# Tuning a minibinder against a bacterial DUF488 protein

The target is a bacterial DUF488 domain-containing protein: MIRIKRVYEAPAPDDGPRFLVDRLWPRGLKKEELQLAGWLKEVAPSDALRHWFGHDSAKWEEFCQRYYAELETNSVAWQPLLDMARRQSITLLCSAHDKEHNNAVALRLFLESRIDDGH

The starting binder is: DEFDEEFEEFLKMLLKYAKNRDIKDPEILEALEKFAEKSENSIRKFYFEELALAVKKGEPKQFKAVVEMFLQYLETQ

The predicted pose of the binder on its target:
Amino acid sequence: MIRIKRVYEAPAPDDGPRFLVDRLWPRGLKKEELQLAGWLKEVAPSDALRHWFGHDSAKWEEFCQRYYAELETNSVAWQPLLDMARRQSITLLCSAHDKEHNNAVALRLFLESRIDDGH
Amino acid sequence: DEFDEEFEEFLKMLLKYAKNRDIKDPEILEALEKFAEKSENSIRKFYFEELALAVKKGEPKQFKAVVEMFLQYLETQ
């Protein structure tokens, strides 16, 4: 199970290992507050893609396509996360205000499609 | 912190080991399971359990990736 939380939501024991998947550190939070197993900057969208998207939900489908293309060329960054997610719950953390159209949601969809294909 | 330094050196040795050999080794598995059992920190326990599983299944790429993630985590503590 792949959970998504905003960095401002409280940690919970059933989160499993917690990974920050944003390129930028969230404002106003210390490392101790996030209880991270890791900060996976390399899985985050490129700066160019992030700036182009600009949190514009009208661009959501194209954002996912372009983000998936970036992920396809950098499997070293996300393969360990995929392998963990096949066996246990993990939590992806992001700072985005839009809970439905953000990079963590896109990453979860990407990973889930690969879990299902391993059928 | 003395415990942290001990298993950081252990992890670095495992990276060199995995580079040159099959990681499916009962002695390494036993050591990793022992570290997992002794860990009171849930994140350290998670990492040792993931390493032990990679050794048990003979997954050297996963093992190496998890060791590198664990070392990065330890450096920030």
């Amino acid at each position: 199970m792949i959970r998504i939380k905003r960095v401002y939501e409280a940690p919970a024991p059933d989160d499993g290992p917690r990974f920050l998947v944003d390129r930028l550190w969230p404002r106003g939070l210390k490392k101790e507050e996030l209880q991270l197993a890791g900060w996976l900057k390399e899985v985050a969208p490129s700066d160019a893609l992030r700036h182009w998207f600009g949190h514009d939900s009208a661009k959501w489908e194209e954002f996912c396509q372009r983000y998936y293309a970036e992920l396809e060329t950098n499997s070293v960054a996300w393969q360990p996360l995929l392998d963990m997610a096949r066996r246990q719950s993990i939590t992806l953390l992001c700072s985005a205000h839009d809970k439905e159209h953000n990079n963590a949601v896109a990453l979860r969809l990407f990973l889930e499609s690969r879990i299902d294909d391993g059928h | 912190d003395e415990f942290d330094e001990e298993f950081e050196e252990f992890l670095k040795m495992l990276l060199k080991y995995a580079k040159n050999r099959d990681i499916k080794d009962p002695e390494i598995l036993e050591a990793l399971e022992k570290f997992a059992e002794k860990s009171e920190n849930s994140i350290r326990k998670f990492y040792f359990e993931e390493l032990a599983l990679a050794v048990k299944k003979g997954e050297p790429k996963q093992f190496k990736a998890v060791v590198e993630m664990f070392l990065q985590y330890l450096e920030t503590q």

All structures and outcomes here are computed predictions, and none has been tested experimentally.

## Candidate 1

Two binder substitutions come together: isoleucine 43 to phenylalanine in helix 3 and glutamine 62 to phenylalanine in helix 4. Ile43 rests against target Ala37, and Gln62 against target Pro80 and Asp83.

This is expected to be a much weaker binder, so the starting design remains the baseline. No reliable binding arrangement emerges. Either ring may be too bulky for its site.

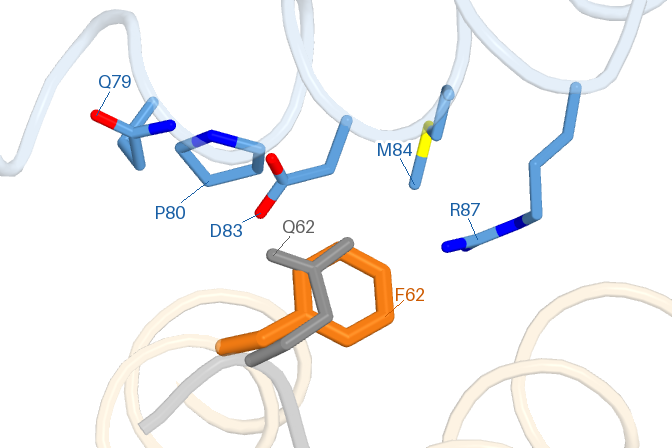
Glutamine 62 to phenylalanine near target Pro80 and Asp83, with the old side chain gray, the new one orange and target residues blue. These views use one predicted model apiece and draw its polar contacts as dashes; the description keeps to bonds found in a majority of the models.

## Candidate 2

The binder changes phenylalanine 46 to aspartate, glutamate 50 to tyrosine and tyrosine 73 to histidine. Phe46 contacts target Pro17, Phe19, Met84 and Gln88. Glu50 touches target Met84, salt-bridges to Arg87 and hydrogen-bonds to Gln88, while Tyr73 meets target Ala37.

The combination is expected to hurt badly and is dropped. The binder cannot be placed with confidence. Burying a charge in a largely nonpolar patch is one plausible cause.

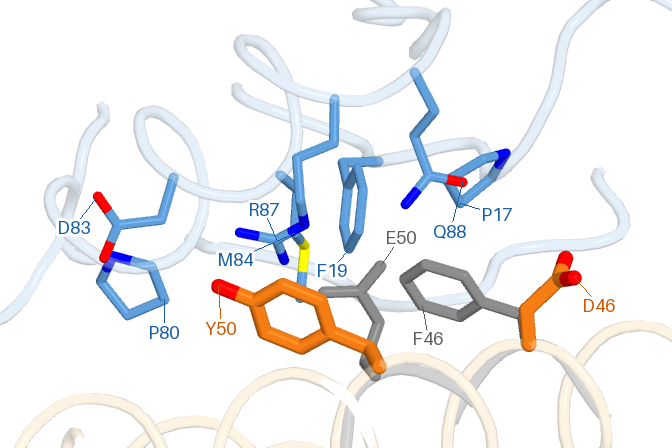
Glutamate 50 to tyrosine and phenylalanine 46 to aspartate, overlaid on the earlier pose near target Phe19, Met84 and Arg87.

## Candidate 3

The only substitution is phenylalanine 46 to methionine, where binder helix 3 meets target Pro17, Phe19, Met84 and Gln88.

The result is expected to be a stronger binder and becomes the baseline. Met46 keeps those partners, while binder Ile43 gains target Pro17 and binder Tyr47 gains target Met84. Some contacts go, including binder Glu50's hydrogen bond to target Gln88. Flexible methionine may fit this patch better than a rigid ring.

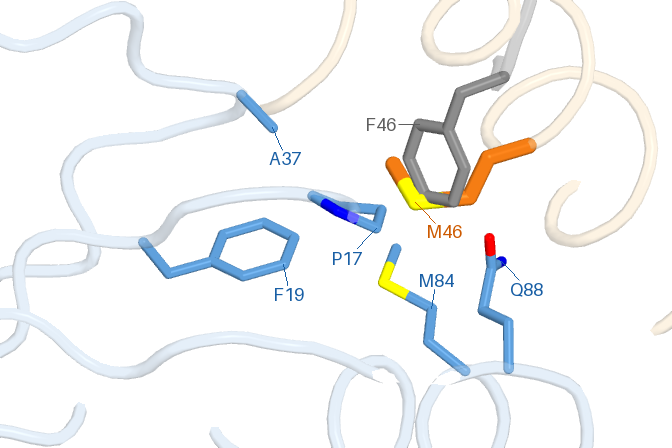
Phenylalanine 46 to methionine among target Pro17, Phe19, Met84 and Gln88.

## Candidate 4

Changing binder glutamine 62 to serine shortens a side chain that hydrogen-bonds to target Asp83 in the baseline.

This is expected to hurt, so glutamine stays. Ser62 only grazes target Gln79, and is probably too short to cover this stretch of the target helix.

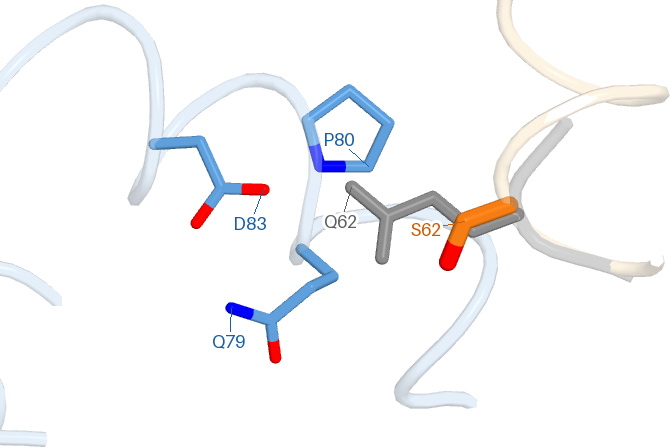
Glutamine 62 to serine beside target Gln79, Pro80 and Asp83.

## Candidate 5

This candidate pairs glutamate 50 to asparagine with valine 66 to leucine. Binder Glu50 touches target Met84, hydrogen-bonds to its backbone and salt-bridges to Arg87, but lies near the target's similarly charged Asp83. Binder Val66 contacts target Pro80.

Predicted binding is about the same, and the baseline stands. Asn50 retains the Met84 contact and Leu66 the Pro80 contact. Losing an attraction and a repulsion together may roughly cancel out.

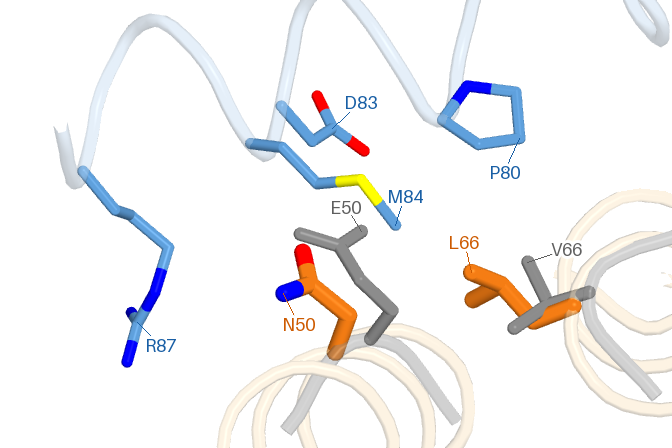
Glutamate 50 to asparagine and valine 66 to leucine, with target Pro80, Asp83, Met84 and Arg87.

## Candidate 6

Binder helix 4 changes leucine 71 to phenylalanine and threonine 76 to leucine. Leu71 has no consistent target contact, and Thr76 just brushes target Lys31.

Together they are expected to help, and both are carried forward. Leu76 nestles against target Trp25, Leu36 and Gly38, while Phe71 stays off the interface. Binder Gln72 gains contact with target Trp39, and binder Glu75 a backbone hydrogen bond with target Lys31. Leucine reaching another hydrophobic patch is the likeliest explanation, though neither substitution is tested alone.

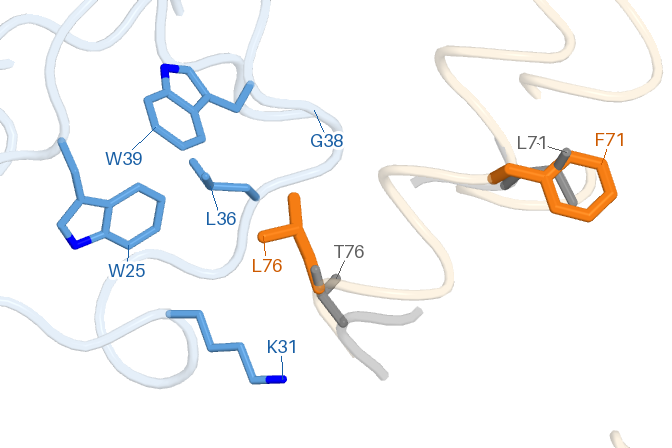
Threonine 76 to leucine and leucine 71 to phenylalanine, with target Trp25, Lys31, Leu36 and Gly38.

## Candidate 7

Binder glutamine 62 to leucine replaces a residue that touches target Gln79 and hydrogen-bonds to target Asp83.

No real change in binding is expected, and Gln62 is kept. Leu62 lies against target Gln79 and Pro80. Since serine fares worse, reaching this surface may matter more than the hydrogen bond itself.

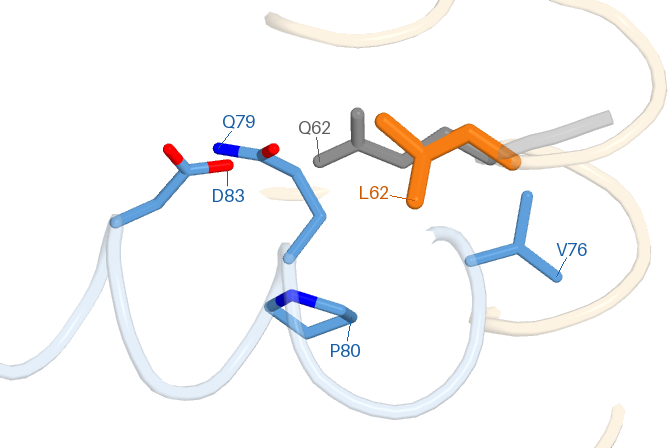
Glutamine 62 to leucine near target Gln79, Pro80 and Asp83.

## Candidate 8

Next comes isoleucine 43 to leucine, at the binder's contact with target Pro17 and Ala37.

This version is expected to be a weaker binder and is set aside. Leu43 touches the same residues, so the contacts do not explain the loss. Isoleucine's branching near the backbone may simply fit better.

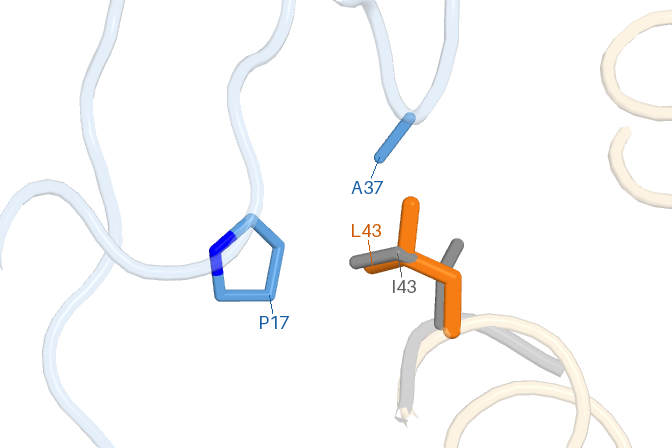
Isoleucine 43 to leucine beside target Pro17 and Ala37.

## Candidate 9

In binder helix 3, leucine 53 to isoleucine alters a side chain resting against target Asp83.

The substitution is expected to neither help nor hurt, leaving the baseline in place. Ile53 contacts target Arg87 instead. Binder Lys57 loses its salt bridge to target Asp83, and binder Met46 loses target Phe19, apparently at little net cost.

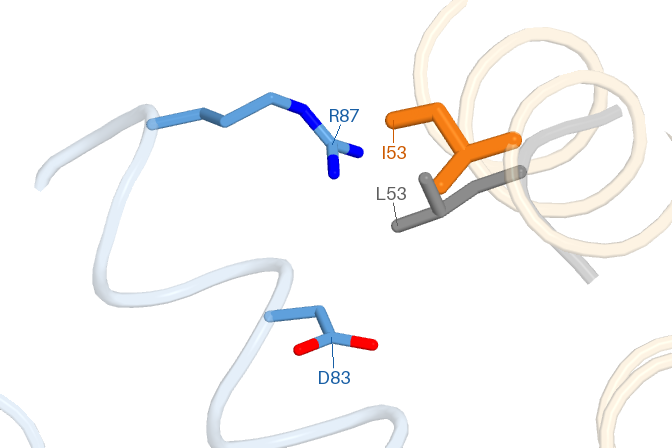
Leucine 53 to isoleucine with target Asp83 and Arg87.

## Candidate 10

Leucine 53 to isoleucine returns alongside aspartate 1 to serine and alanine 54 to lysine. Of these binder residues, only Leu53 steadily touches the target, at Asp83.

The trio is expected to make a stronger binder and enters the baseline. Ile53 again meets target Arg87, and Ser1, in a loop, makes no lasting contact. Lys54 replaces binder Lys57 as the salt-bridge partner of target Asp83, although it also sits near the positive Arg87. Because Ile53 alone is neutral, Lys54 is a plausible contributor, but its effect is not isolated.

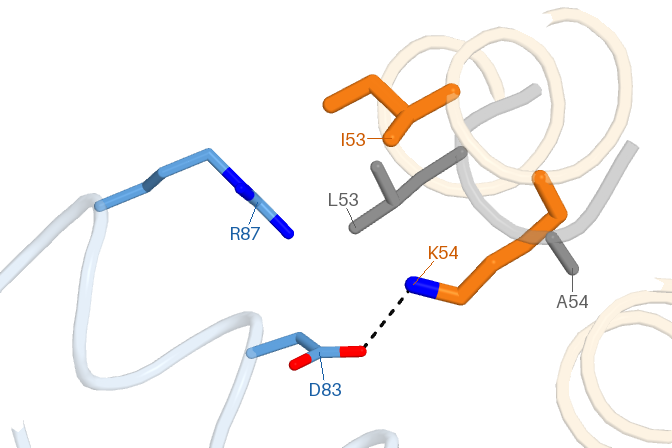
Leucine 53 to isoleucine and alanine 54 to lysine near target Asp83 and Arg87.

## Candidate 11

Phenylalanine 35 to tryptophan enlarges a residue in binder helix 2 that has no regular contact with the target.

Binding is expected to stay level, and the substitution is not kept. Trp35 also sits outside the interface, which probably explains why.

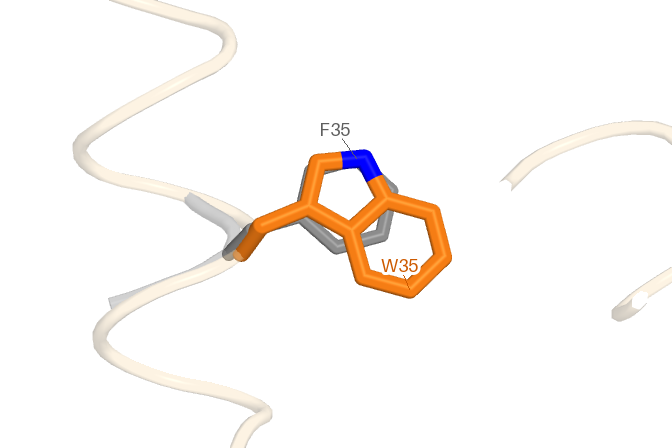
Phenylalanine 35 to tryptophan, with no target residue close enough to show.

## Candidate 12

Tyrosine 73 to phenylalanine removes the hydroxyl from a binder ring lying against target Leu36 and Ala37.

This is expected to make little difference, so Tyr73 remains. Phe73 keeps only the Ala37 contact, suggesting that the hydroxyl contributes little.

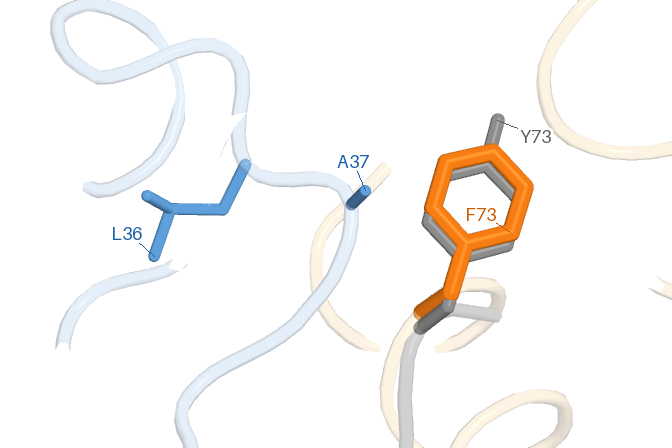
Tyrosine 73 to phenylalanine beside target Leu36 and Ala37.

## Candidate 13

Here the substitution is tyrosine 47 to threonine. Binder Tyr47 hydrogen-bonds to the backbone of target Ala37 and leans on target Met84.

A far weaker binder is expected, and tyrosine is retained. No dependable complex is predicted. Threonine also has a hydroxyl, but presumably lacks the length and ring surface to bridge the target's loop and helix.

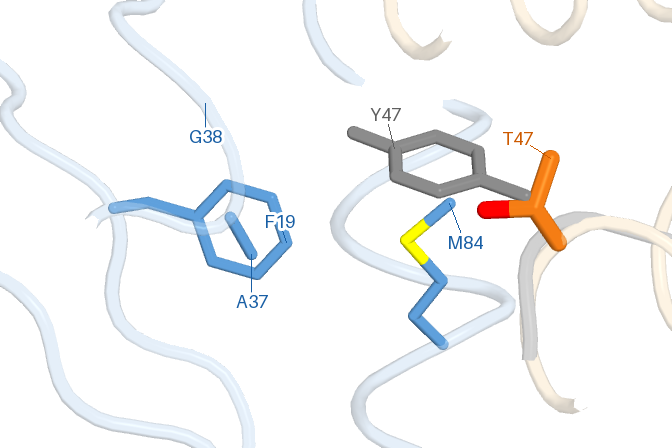
Tyrosine 47 to threonine, overlaid on the earlier pose near target Ala37 and Met84.

## Candidate 14

The binder changes methionine 46 to asparagine, glutamate 50 to tyrosine and glutamine 72 to tyrosine. Met46 contacts target Pro17, Met84 and Gln88, and Glu50 engages target Met84 and Arg87. Gln72 touches target Trp39 and hydrogen-bonds to its backbone.

The set is expected to hurt severely and is discarded. Its position on the target is uncertain. As in candidate 2, a polar residue at 46 may be responsible, but both candidates also carry Tyr50, so the blame cannot be assigned.

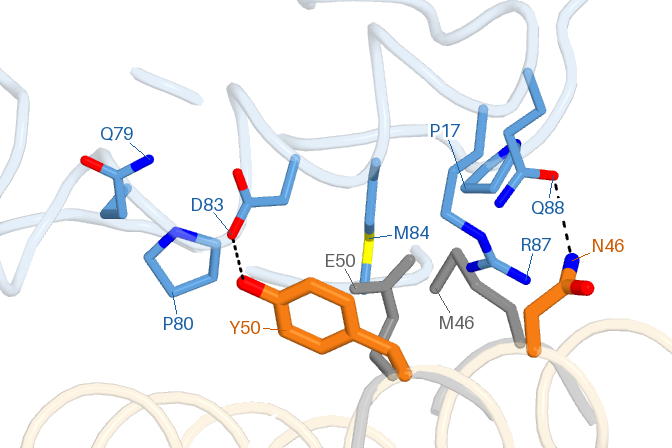
Glutamate 50 to tyrosine and methionine 46 to asparagine, with target Pro17, Met84, Arg87 and Gln88.

## Candidate 15

This binder combines isoleucine 43 to valine, tyrosine 47 to arginine and glutamine 62 to lysine. Ile43 touches target Pro17 and Ala37, Tyr47 bridges target Ala37 and Met84, and Gln62 meets target Gln79.

It is expected to be a much weaker binder, so the baseline holds. No convincing docked arrangement appears. Given candidate 13, losing Tyr47 could be enough, though the other substitutions may contribute.

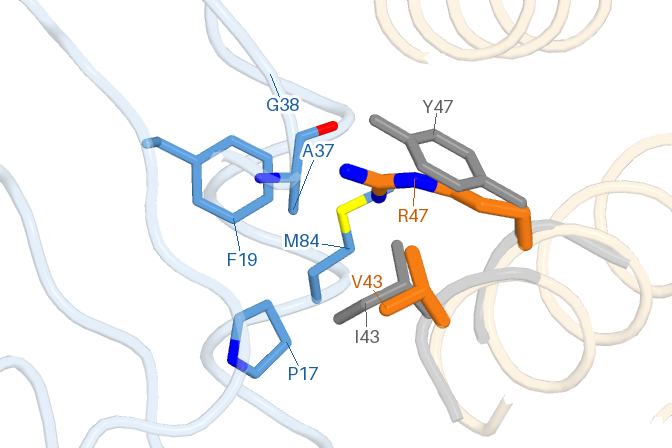
Tyrosine 47 to arginine and isoleucine 43 to valine, overlaid on the earlier pose near target Pro17, Ala37 and Met84.

## Candidate 16

The binder substitutions are methionine 46 to phenylalanine, glutamine 72 to phenylalanine and tyrosine 73 to tryptophan. Met46 sits against target Pro17, Met84 and Gln88, Gln72 against target Trp39, and Tyr73 against target Leu36 and Ala37.

Together they are expected to hurt greatly, and none is adopted. Phe46 keeps the same partners, while Phe72 touches Trp39 without the backbone hydrogen bond. Trp73 contacts Ala37 and hydrogen-bonds to the Leu36 backbone. Binder Ile43 and Tyr47 lose the contacts they gained in candidate 3, hinting that the larger rings disturb how helix 3 sits.

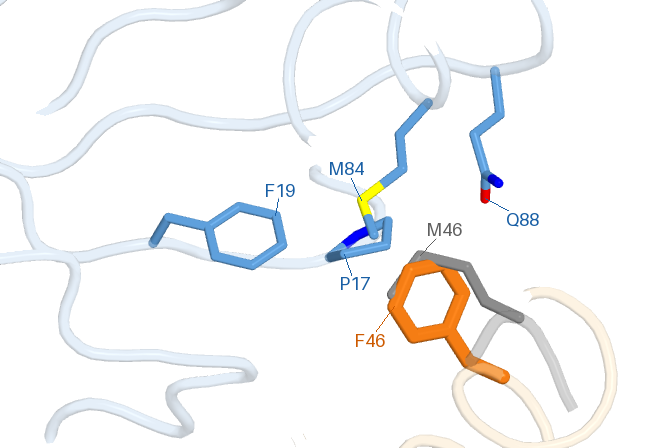
Methionine 46 to phenylalanine among target Pro17, Phe19, Met84 and Gln88.

## What this target wants from a binder

The best design is candidate 10, carrying Ser1, Met46, Ile53, Lys54, Phe71 and Leu76. It has a confidently predicted interface and is expected to be a much stronger binder than the starting design.

Its sequence is: SEFDEEFEEFLKMLLKYAKNRDIKDPEILEALEKFAEKSENSIRKMYFEELAIKVKKGEPKQFKAVVEMFFQYLELQ

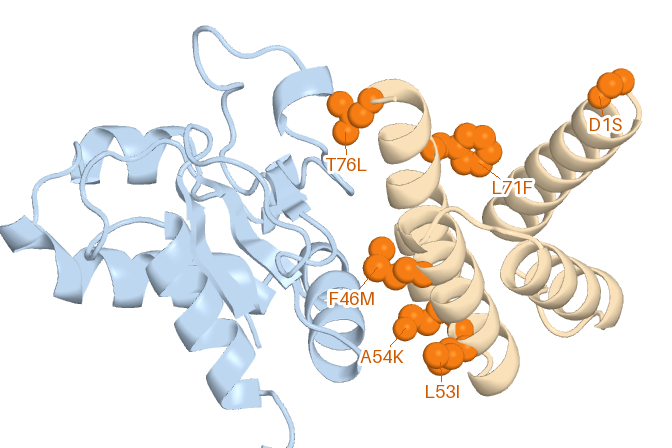
The final complex, with the target pale blue, the binder pale orange and side chains that differ from the start as orange spheres.

The predictions favor a mostly hydrophobic face on binder helices 3 and 4. At its center, they prefer isoleucine at 43 against target Pro17 and Ala37, flexible methionine at 46 against target Pro17 and Met84, and tyrosine at 47 reaching the target's Ala37 backbone. Binder Val66 and Met69 cover target Pro80.

Two further features look favorable, though both arrive with other substitutions: leucine at binder position 76 against target Trp25 and Leu36, and lysine at 54 beside target Asp83. Binder position 62 accepts glutamine or leucine, 53 leucine or isoleucine, and 73 tyrosine or phenylalanine.

In the binder, the predictions argue against replacing Tyr47, putting leucine at 43 or shortening 62 to serine. With less certainty about the individual causes, they also disfavor combinations with a polar residue at 46 and tyrosine at 50, or larger rings at 46, 72 and 73 together.